User: The target is peptide-methionine (R)-S-oxide reductase from Pseudomonadota, with this sequence: MALAQKIEKLVLSDKEWRMKLTEKQFKILRKEGTEKPWSSPLNDEKREGVYHCAGCDLALFTSEMKYDSGTGWPSFYTHIEDALETKLDFKLIVPRTEYHCARCGGHQGHVFKDGPEPTGQRWCNNGEALRFVPHEKG
The starting binder is a 70-residue helical minibinder: YEKYLMLVVSLARQGDYELMAKLYKQNPDVRLAMEEFLKEAKKHAKTEKRKRFYERYKRFYEEVEKILKQ

Folding the sequences together gives this model.
Amino acid sequence: MALAQKIEKLVLSDKEWRMKLTEKQFKILRKEGTEKPWSSPLNDEKREGVYHCAGCDLALFTSEMKYDSGTGWPSFYTHIEDALETKLDFKLIVPRTEYHCARCGGHQGHVFKDGPEPTGQRWCNNGEALRFVPHEKG
Amino acid sequence: YEKYLMLVVSLARQGDYELMAKLYKQNPDVRLAMEEFLKEAKKHAKTEKRKRFYERYKRFYEEVEKILKQ
């Protein structure tokens, strides 16, 4: 809050989300599902553009942040400022860090420290949780 | 096991064989997630780059299995 404009939360019922989302999107965004690796066409997306939350259309990543991690999920080394929130998961010996859209709370994926410079981070995202909007091709 | 898919890939990337072996003992679904990830990686290894990734993940899996067998 102190550094940027507050993102106003979007709260909808499960019924409202089911009307808005496909069944697969709902299971991922609202129920923390994970898609199969290599199932998303975004793994091969190389155009310039912006990756939005599929639930609420908040801009989450730009194409410059994306890289090929070899994991089978769309991967980013950083994110748009204030667009994501994280949550720690202590269920296993190794803590996991979940992240989700800051506006609607839609689950996006997990972040790891095995990423490239400059951040060392890999934001590993379900492709079904994103909507890619390409820039006008010049 | 689906919820462990991203985790097992992270461990394989870091080469944490002993930690993976400990996680297998803690929760057998972790091992299932690794095995399912390998199946998908092999299925989609259509480029040389993806084939090299697959071979790295497979090698990691084999090293963990050696640790478990003593």
How does it sit on the target?

Expert: Four helices share the work. On helix 1, Met6 lies against the target's Thr34, Trp73, Phe112 and Cys124, Val9 against Thr71 and Trp73, and Leu5 against Trp73. Arg13 forms a salt bridge with the target's Asp114, and its side chain hydrogen-bonds to the backbone of Ser69 and Asp114. On helix 2, Leu19, Leu23 and Gln26 meet the target's strand at Leu92, Ile93 and Val94. On helix 3, Phe37 and Glu40 cover Pro37 and Trp38. On helix 4, Lys49 pairs with Asp68, Arg50 with Asp44, and Phe53 rests on Ser69 and Gly70. Structures and outcomes here are all computed: they reflect predicted interface quality, and no experiment stands behind them.

User: Take the starting design as the template. Is Arg50→Leu, on helix 4, likely to gain or lose affinity for the target?

Expert: Likely neither; predicted affinity roughly holds, and the template stays as it is. Arg50 forms a salt bridge with the target's Asp44. Leu50 cannot, and only grazes Trp38 and Gly70. Since losing the charge pair costs so little, that pair probably adds little to the predicted binding.

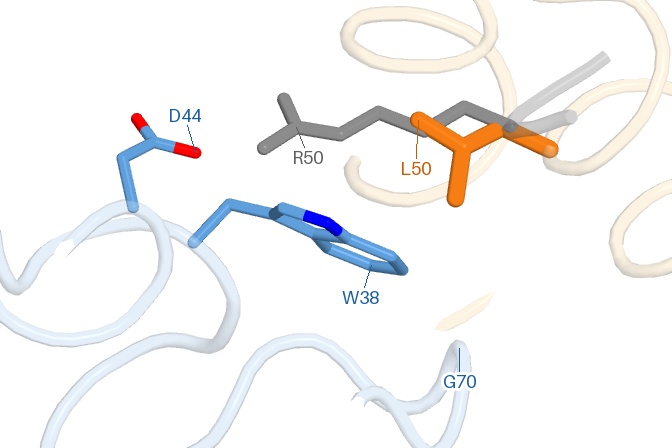
Arg50→Leu near the target's Trp38, Asp44 and Gly70, with the old side chain gray, the new one orange and target residues blue. Only one of the repeated predictions is pictured each time, with dashes for its possible hydrogen bonds; a bond that most other predictions lack is treated as absent in the text.

User: How would you characterise the effect of Leu5→Trp, at the start of helix 1?

Expert: Favourable: binding is predicted to improve, and Trp5 joins the template. Leu5 touches only the target's Trp73. Trp5 keeps that contact and adds Thr34, Glu35, Lys36 and Pro37, while the binder's Glu40 gains a salt bridge with Lys36. A likely reason is size: the broad aromatic side chain can cover more of this surface than leucine does.

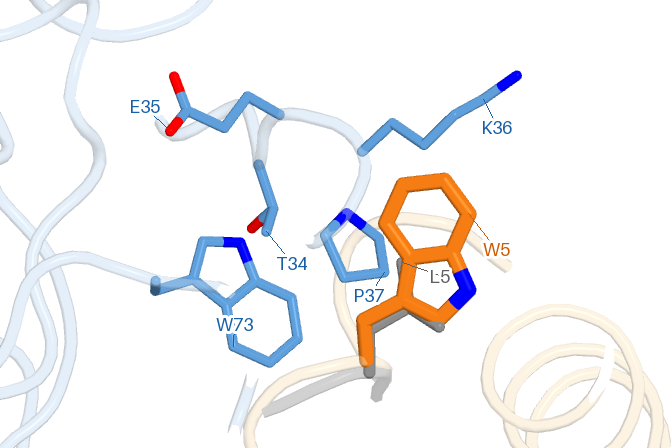
Leu5→Trp beside the target's Thr34, Glu35, Lys36, Pro37 and Trp73.

User: Next, three changes together: Met6→Phe on helix 1, Glu40→Met on helix 3 and Tyr57→Ala on helix 4. Is this candidate predicted to be the better binder?

Expert: No, it is predicted to be much worse, so the template with Trp5 stands. Phe6 keeps all of Met6's contacts and adds the target's Gly109 and His110. Met40 still lies on Lys36 and Pro37 but loses the salt bridge with Lys36. Ala57 loses the side-chain hydrogen bond that Tyr57 makes to the backbone of Gly70. Those lost polar contacts may contribute, but the three changes cannot be separated.

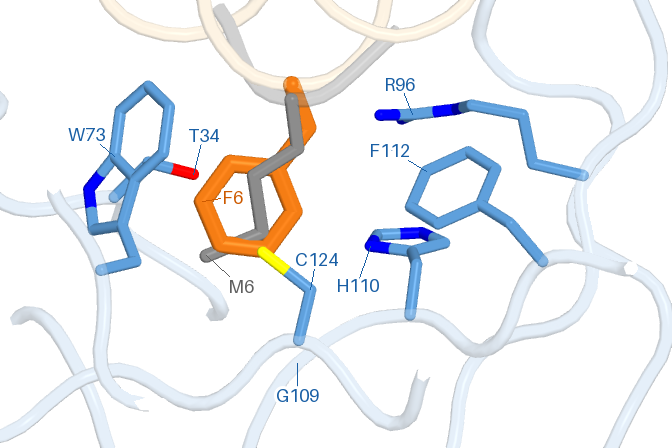
Met6→Phe among the target's Thr34, Trp73, Arg96, Gly109, His110, Phe112 and Cys124.

User: How does Arg13→Met, on helix 1, look for binding?

Expert: Poor; binding is predicted to deteriorate sharply, and the template is unchanged. Arg13 pairs with the target's Asp114, hydrogen-bonds to the backbone of Ser69 and Asp114, and packs against Thr71. Met13 keeps only packing against Asp114. Elsewhere, the binder's Lys3 loses its backbone hydrogen bond to Arg96. The contacts show what disappears, but they do not settle why the drop is so large.

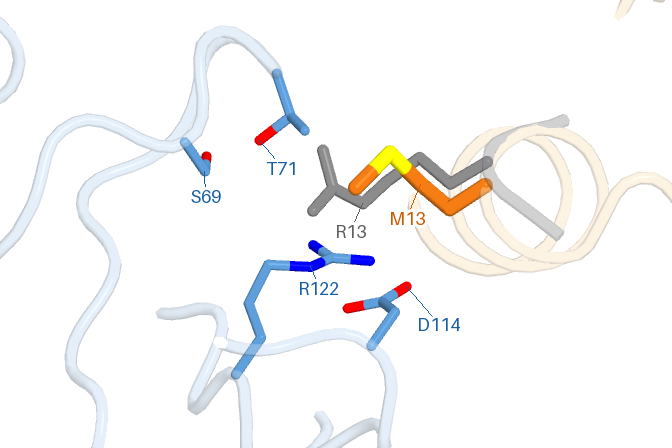
Arg13→Met near the target's Ser69, Thr71, Asp114 and Arg122.

User: Hypothetically, would Leu7→Gly on helix 1, Phe37→Leu on helix 3 and Arg50→Met on helix 4, made together, leave the binder worse or better?

Expert: Much worse, by prediction, and the template is kept. Leu7 packs on the target's Arg96, whereas Gly7 merely brushes Leu92, Arg96 and Phe112. Leu37 keeps Pro37 but gives up Phe37's contacts with Thr71 and Trp73. Met50 swaps the salt bridge with Asp44 for packing on Trp38. Less nonpolar side chain at positions 7 and 37 probably hurts, though the shares of blame are unknown.

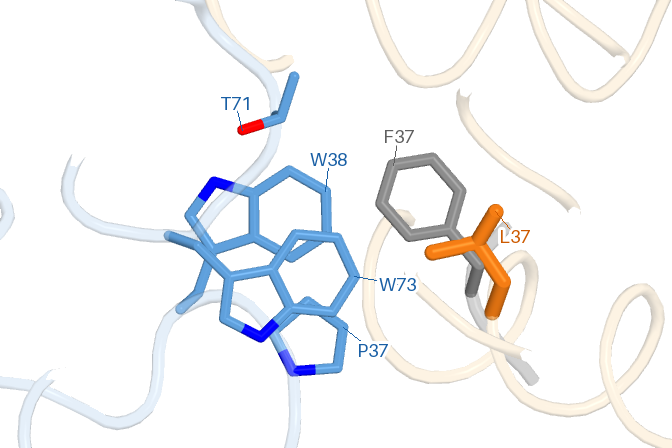
Phe37→Leu beside the target's Pro37, Trp38, Thr71 and Trp73.

User: What is the expected outcome of Met6→Tyr on helix 1 with Phe37→Leu and Ala41→Trp on helix 3?

Expert: Probably much diminished binding; the template does not move. Tyr6 holds Met6's contacts and adds the target's Gly109 and His110. Trp41 packs on Trp38, which Ala41 only just reaches, and its side chain hydrogen-bonds to the backbone of Thr71. Leu37, however, again keeps only Pro37 of Phe37's contacts. That loss may matter, but the candidate does not isolate it, and the gains evidently do not compensate.

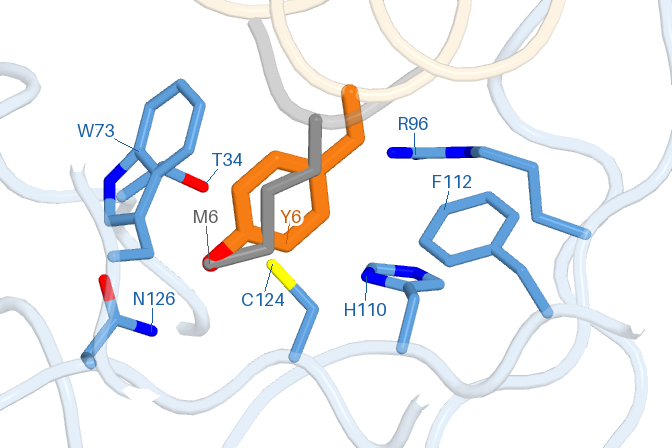
Met6→Tyr near the target's Thr34, Trp73, Arg96, His110, Phe112, Cys124 and Asn126.

User: Is Val9→Arg, in the middle of helix 1, likely to gain or lose affinity?

Expert: Likely to lose a great deal of affinity, according to the prediction, so the template stays. Val9 packs on the target's Thr71 and Trp73. With Arg9 the model cannot place the binder reliably, so there are no new contacts worth reading. A plausible reason is that a long, charged side chain is a poor substitute for a compact nonpolar one against Trp73.

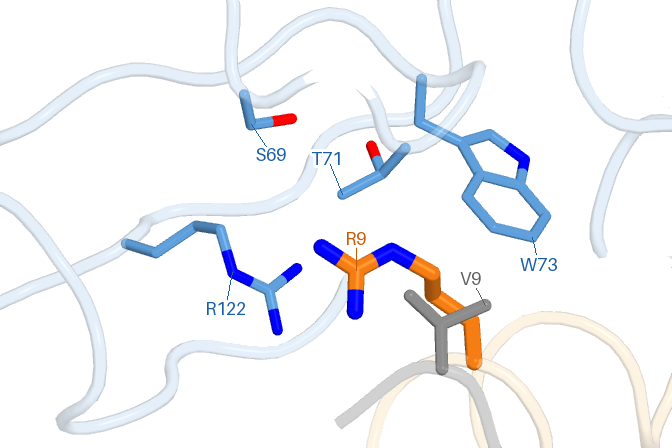
Val9→Arg near the target's Ser69, Thr71, Trp73 and Arg122.

User: How would you characterise Phe53→Arg on helix 4?

Expert: Favourable: predicted binding improves, and the template now carries Arg53 as well as Trp5. Phe53 packs on the target's Ser69 and Gly70. Arg53 keeps Gly70, gives up Ser69 and forms a salt bridge with Asp68. The likely reason is charge: a positive side chain suits the negative Asp68, which the binder's Lys49 also contacts.

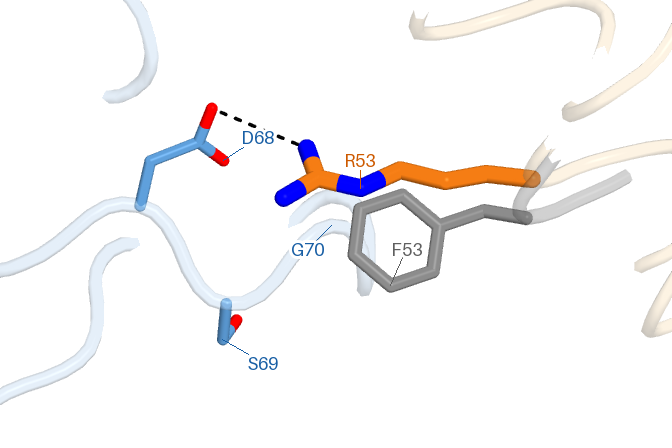
Phe53→Arg beside the target's Asp68, Ser69 and Gly70.

User: Back to position 13 on helix 1. Is Arg13→Asp predicted to be the better binder?

Expert: No, it is predicted to be much worse, and the template is retained. Arg13 pairs with the target's Asp114 and sits close to Arg122, a like charge. Asp13 reverses both relationships: it pairs with Arg122 but now stands near Asp114 with the same negative charge. It also loses the hydrogen bonds to the backbone of Ser69 and Asp114. Repulsion from Asp114 is a reasonable explanation.

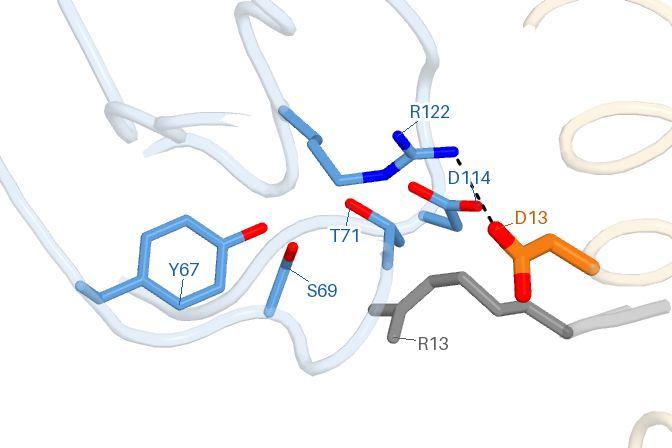
Arg13→Asp among the target's Tyr67, Ser69, Thr71, Asp114 and Arg122.

User: How does Val9→Ile look for binding?

Expert: Poor; predicted binding deteriorates, plainly though not drastically, and the template holds. Val9 packs on both Thr71 and Trp73 of the target, while Ile9 keeps only Thr71. Isoleucine is just as nonpolar as valine but slightly larger, so the space here may be too snug for the extra bulk.

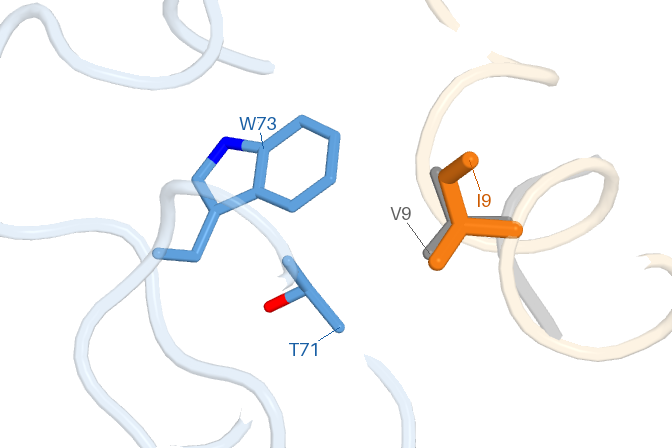
Val9→Ile beside the target's Thr71 and Trp73.

User: Would Leu19→Phe and Gln26→Met on helix 2, together with Phe37→Met on helix 3, make the binder worse or better?

Expert: Much worse, by prediction, so nothing is carried forward. Phe19 keeps the target's Val94 but loses Ile93. Gln26 packs on Leu92 and its side chain hydrogen-bonds to the backbone of Ile93; Met26 scarcely meets Ile93. Met37 has no lasting contact in place of Phe37's packing on Pro37 and Trp73. Losing contacts at all three positions probably weakens the interface, but no single change can be blamed.

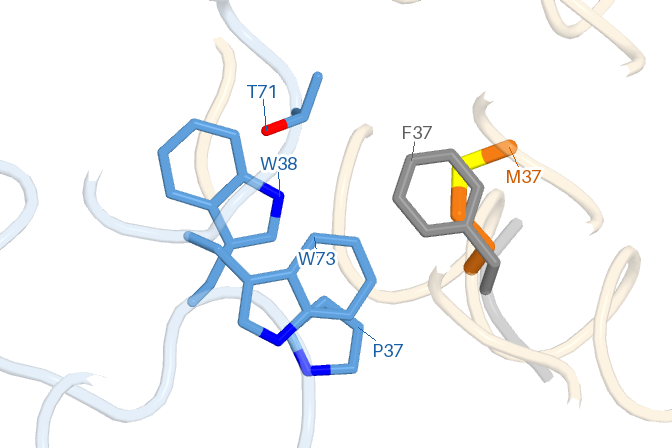
Phe37→Met near the target's Pro37, Trp38, Thr71 and Trp73.

User: What is expected of Val9→His and Ser10→Trp on helix 1 with Gln26→Tyr on helix 2?

Expert: Probably much diminished binding, and the template remains. His9 keeps Val9's contacts with the target's Thr71 and Trp73. Trp10 keeps Ser10's contact with Phe112 and adds Val94. Tyr26 finds no stable partner, so Gln26's packing on Leu92 and hydrogen bond to the backbone of Ile93 both vanish. That loss may contribute, though the combination hides how much.

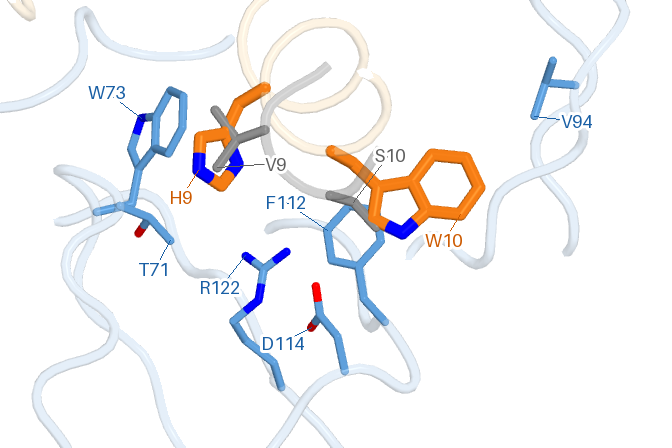
Val9→His and Ser10→Trp near the target's Thr71, Trp73, Val94, Phe112, Asp114 and Arg122.

User: Is Arg13→Gln likely to gain or lose affinity?

Expert: Likely neither; predicted affinity about holds, and the template keeps Arg13. Gln13 loses the salt bridge with the target's Asp114, but its side chain still hydrogen-bonds to the backbone of Ser69 and packs on Thr71. It also leaves behind the like charge of Arg122. An uncharged polar side chain therefore seems adequate here, which suggests that the salt bridge is not essential.

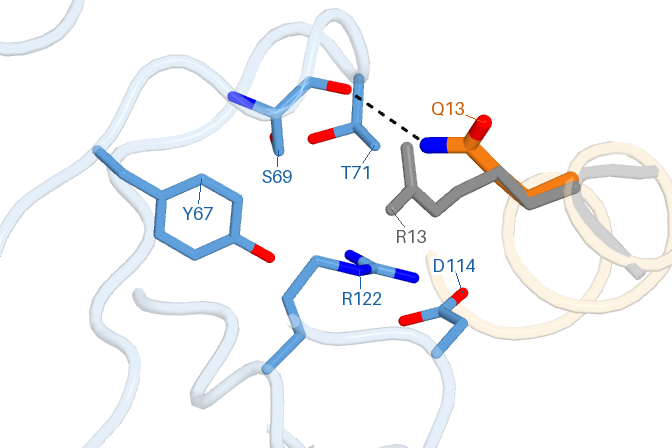
Arg13→Gln among the target's Tyr67, Ser69, Thr71, Asp114 and Arg122.

User: How would you characterise Leu7→Trp on helix 1?

Expert: Unfavourable: predicted binding suffers badly, and the template is untouched. Trp7 actually touches more than Leu7 does, adding the target's Leu92 and Phe112 to Arg96. Meanwhile, on helix 2, Leu19 loses Ile93 and Leu23 loses Val94. The larger side chain may be crowding its surroundings, so its own extra contacts do not amount to a better interface.

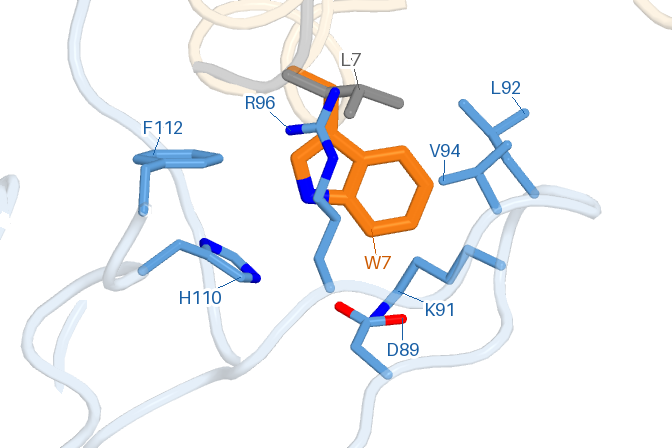
Leu7→Trp near the target's Asp89, Lys91, Leu92, Val94, Arg96, His110 and Phe112.

User: Is Leu7→Pro predicted to be the better binder?

Expert: No, it is predicted to be much worse, and the template stays put. Pro7 still packs on the target's Arg96, so the direct contact survives. The losses are elsewhere: Tyr4 leaves Arg96, Leu19 leaves Ile93 and Gln26 no longer packs on Leu92. Proline's ring restricts the backbone, which may disturb these neighbours, though the contacts cannot prove it.

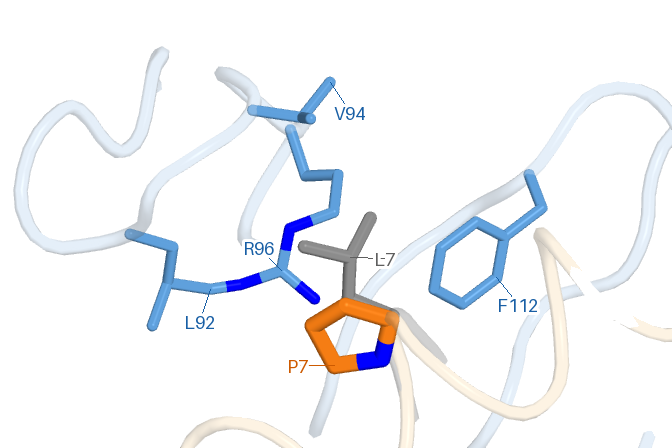
Leu7→Pro beside the target's Leu92, Val94, Arg96 and Phe112.

User: How do Lys3→Pro in the leading loop, Arg13→Ile on helix 1 and Glu40→Tyr on helix 3 look together?

Expert: Promising: predicted binding improves, and all three changes enter the template. Pro3 loses Lys3's backbone hydrogen bond to the target's Arg96, but the neighbouring Glu2 now forms salt bridges with Lys91 and Arg96, despite lying near the like-charged Asp89. Ile13 keeps only packing on Asp114. Tyr40 trades the salt bridge with Lys36 for packing on Lys36, alongside Pro37 and Trp38. An aromatic ring suits that surface, which may help, but the credit cannot be divided.

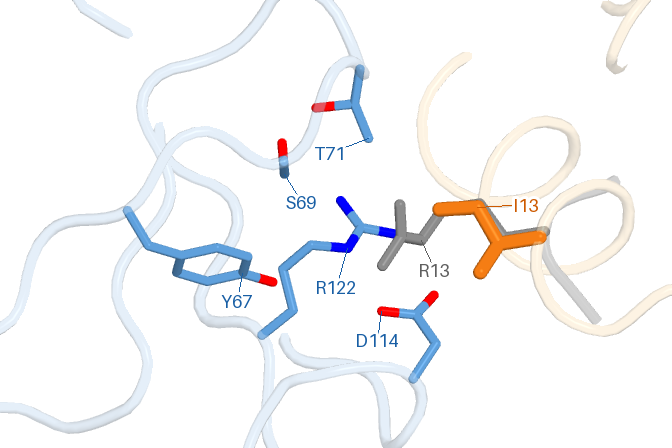
Arg13→Ile near the target's Tyr67, Ser69, Thr71, Asp114 and Arg122.

User: On that template, would Arg50→Gln on helix 4 make binding worse or better?

Expert: Neither, by prediction: it comes out about equal, so the template keeps Arg50. Gln50 makes no lasting contact, and the salt bridge with the target's Asp44 is gone. As the pair can be lost at so little predicted cost, it is probably a minor part of the interface.

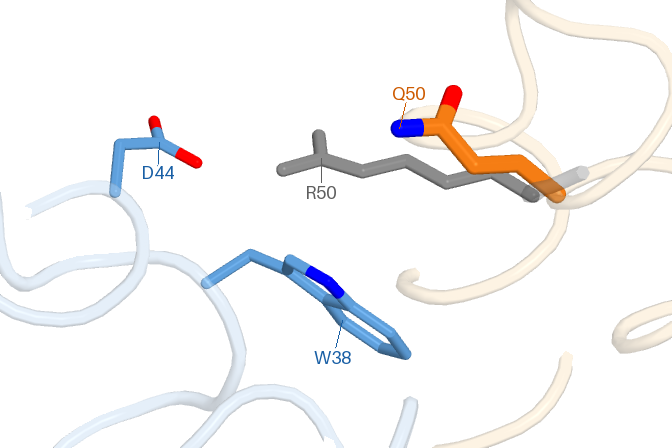
Arg50→Gln near the target's Trp38 and Asp44.

User: Which candidate ends up best overall?

Expert: The template carrying Pro3, Trp5, Ile13, Tyr40 and Arg53, predicted to be far better than the starting design: YEPYWMLVVSLAIQGDYELMAKLYKQNPDVRLAMEEFLKYAKKHAKTEKRKRRYERYKRFYEEVEKILKQ

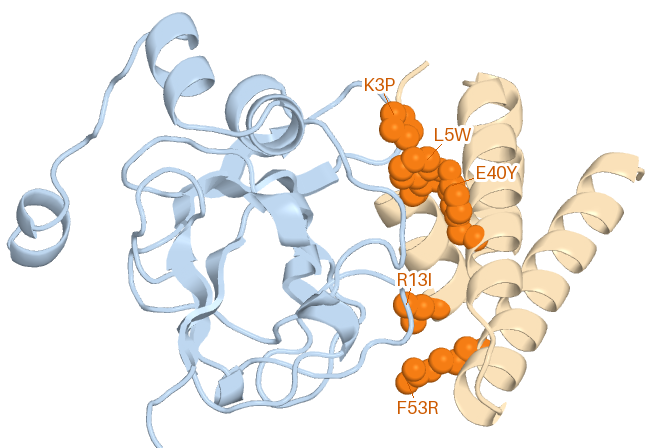
The whole final complex, with the target pale blue, the binder pale orange and the side chains that differ from the start shown as orange spheres.

User: So what does this target want from a binder?

Expert: The predictions favor a broad aromatic side chain at position 5, against the target's Thr34 to Pro37 and Trp73. Position 9 needs something compact and nonpolar: isoleucine does worse and arginine much worse. Leucine is the best choice tried at position 7, where tryptophan and proline both fail badly on their own.

At position 53, a positive charge facing Asp68 is favored over phenylalanine. Position 13 tolerates glutamine, while aspartate, near Asp114, and methionine are both predicted to be much worse. Isoleucine appears there only in a successful combination, so its own value is unknown. The same doubt applies to Tyr40, although its packing on Pro37 and Trp38 looks sensible, and to Pro3.

Keeping Met6, Gln26 and Phe37 is the cautious choice, since every candidate that alters them is much worse, but always with other changes alongside. Position 50 is freer: leucine and glutamine each match arginine.

What to avoid is bulk or charge at position 9, negative charge at position 13, and the assumption that more contacts mean better binding. Trp7 touches more of the target and is still predicted to bind much worse.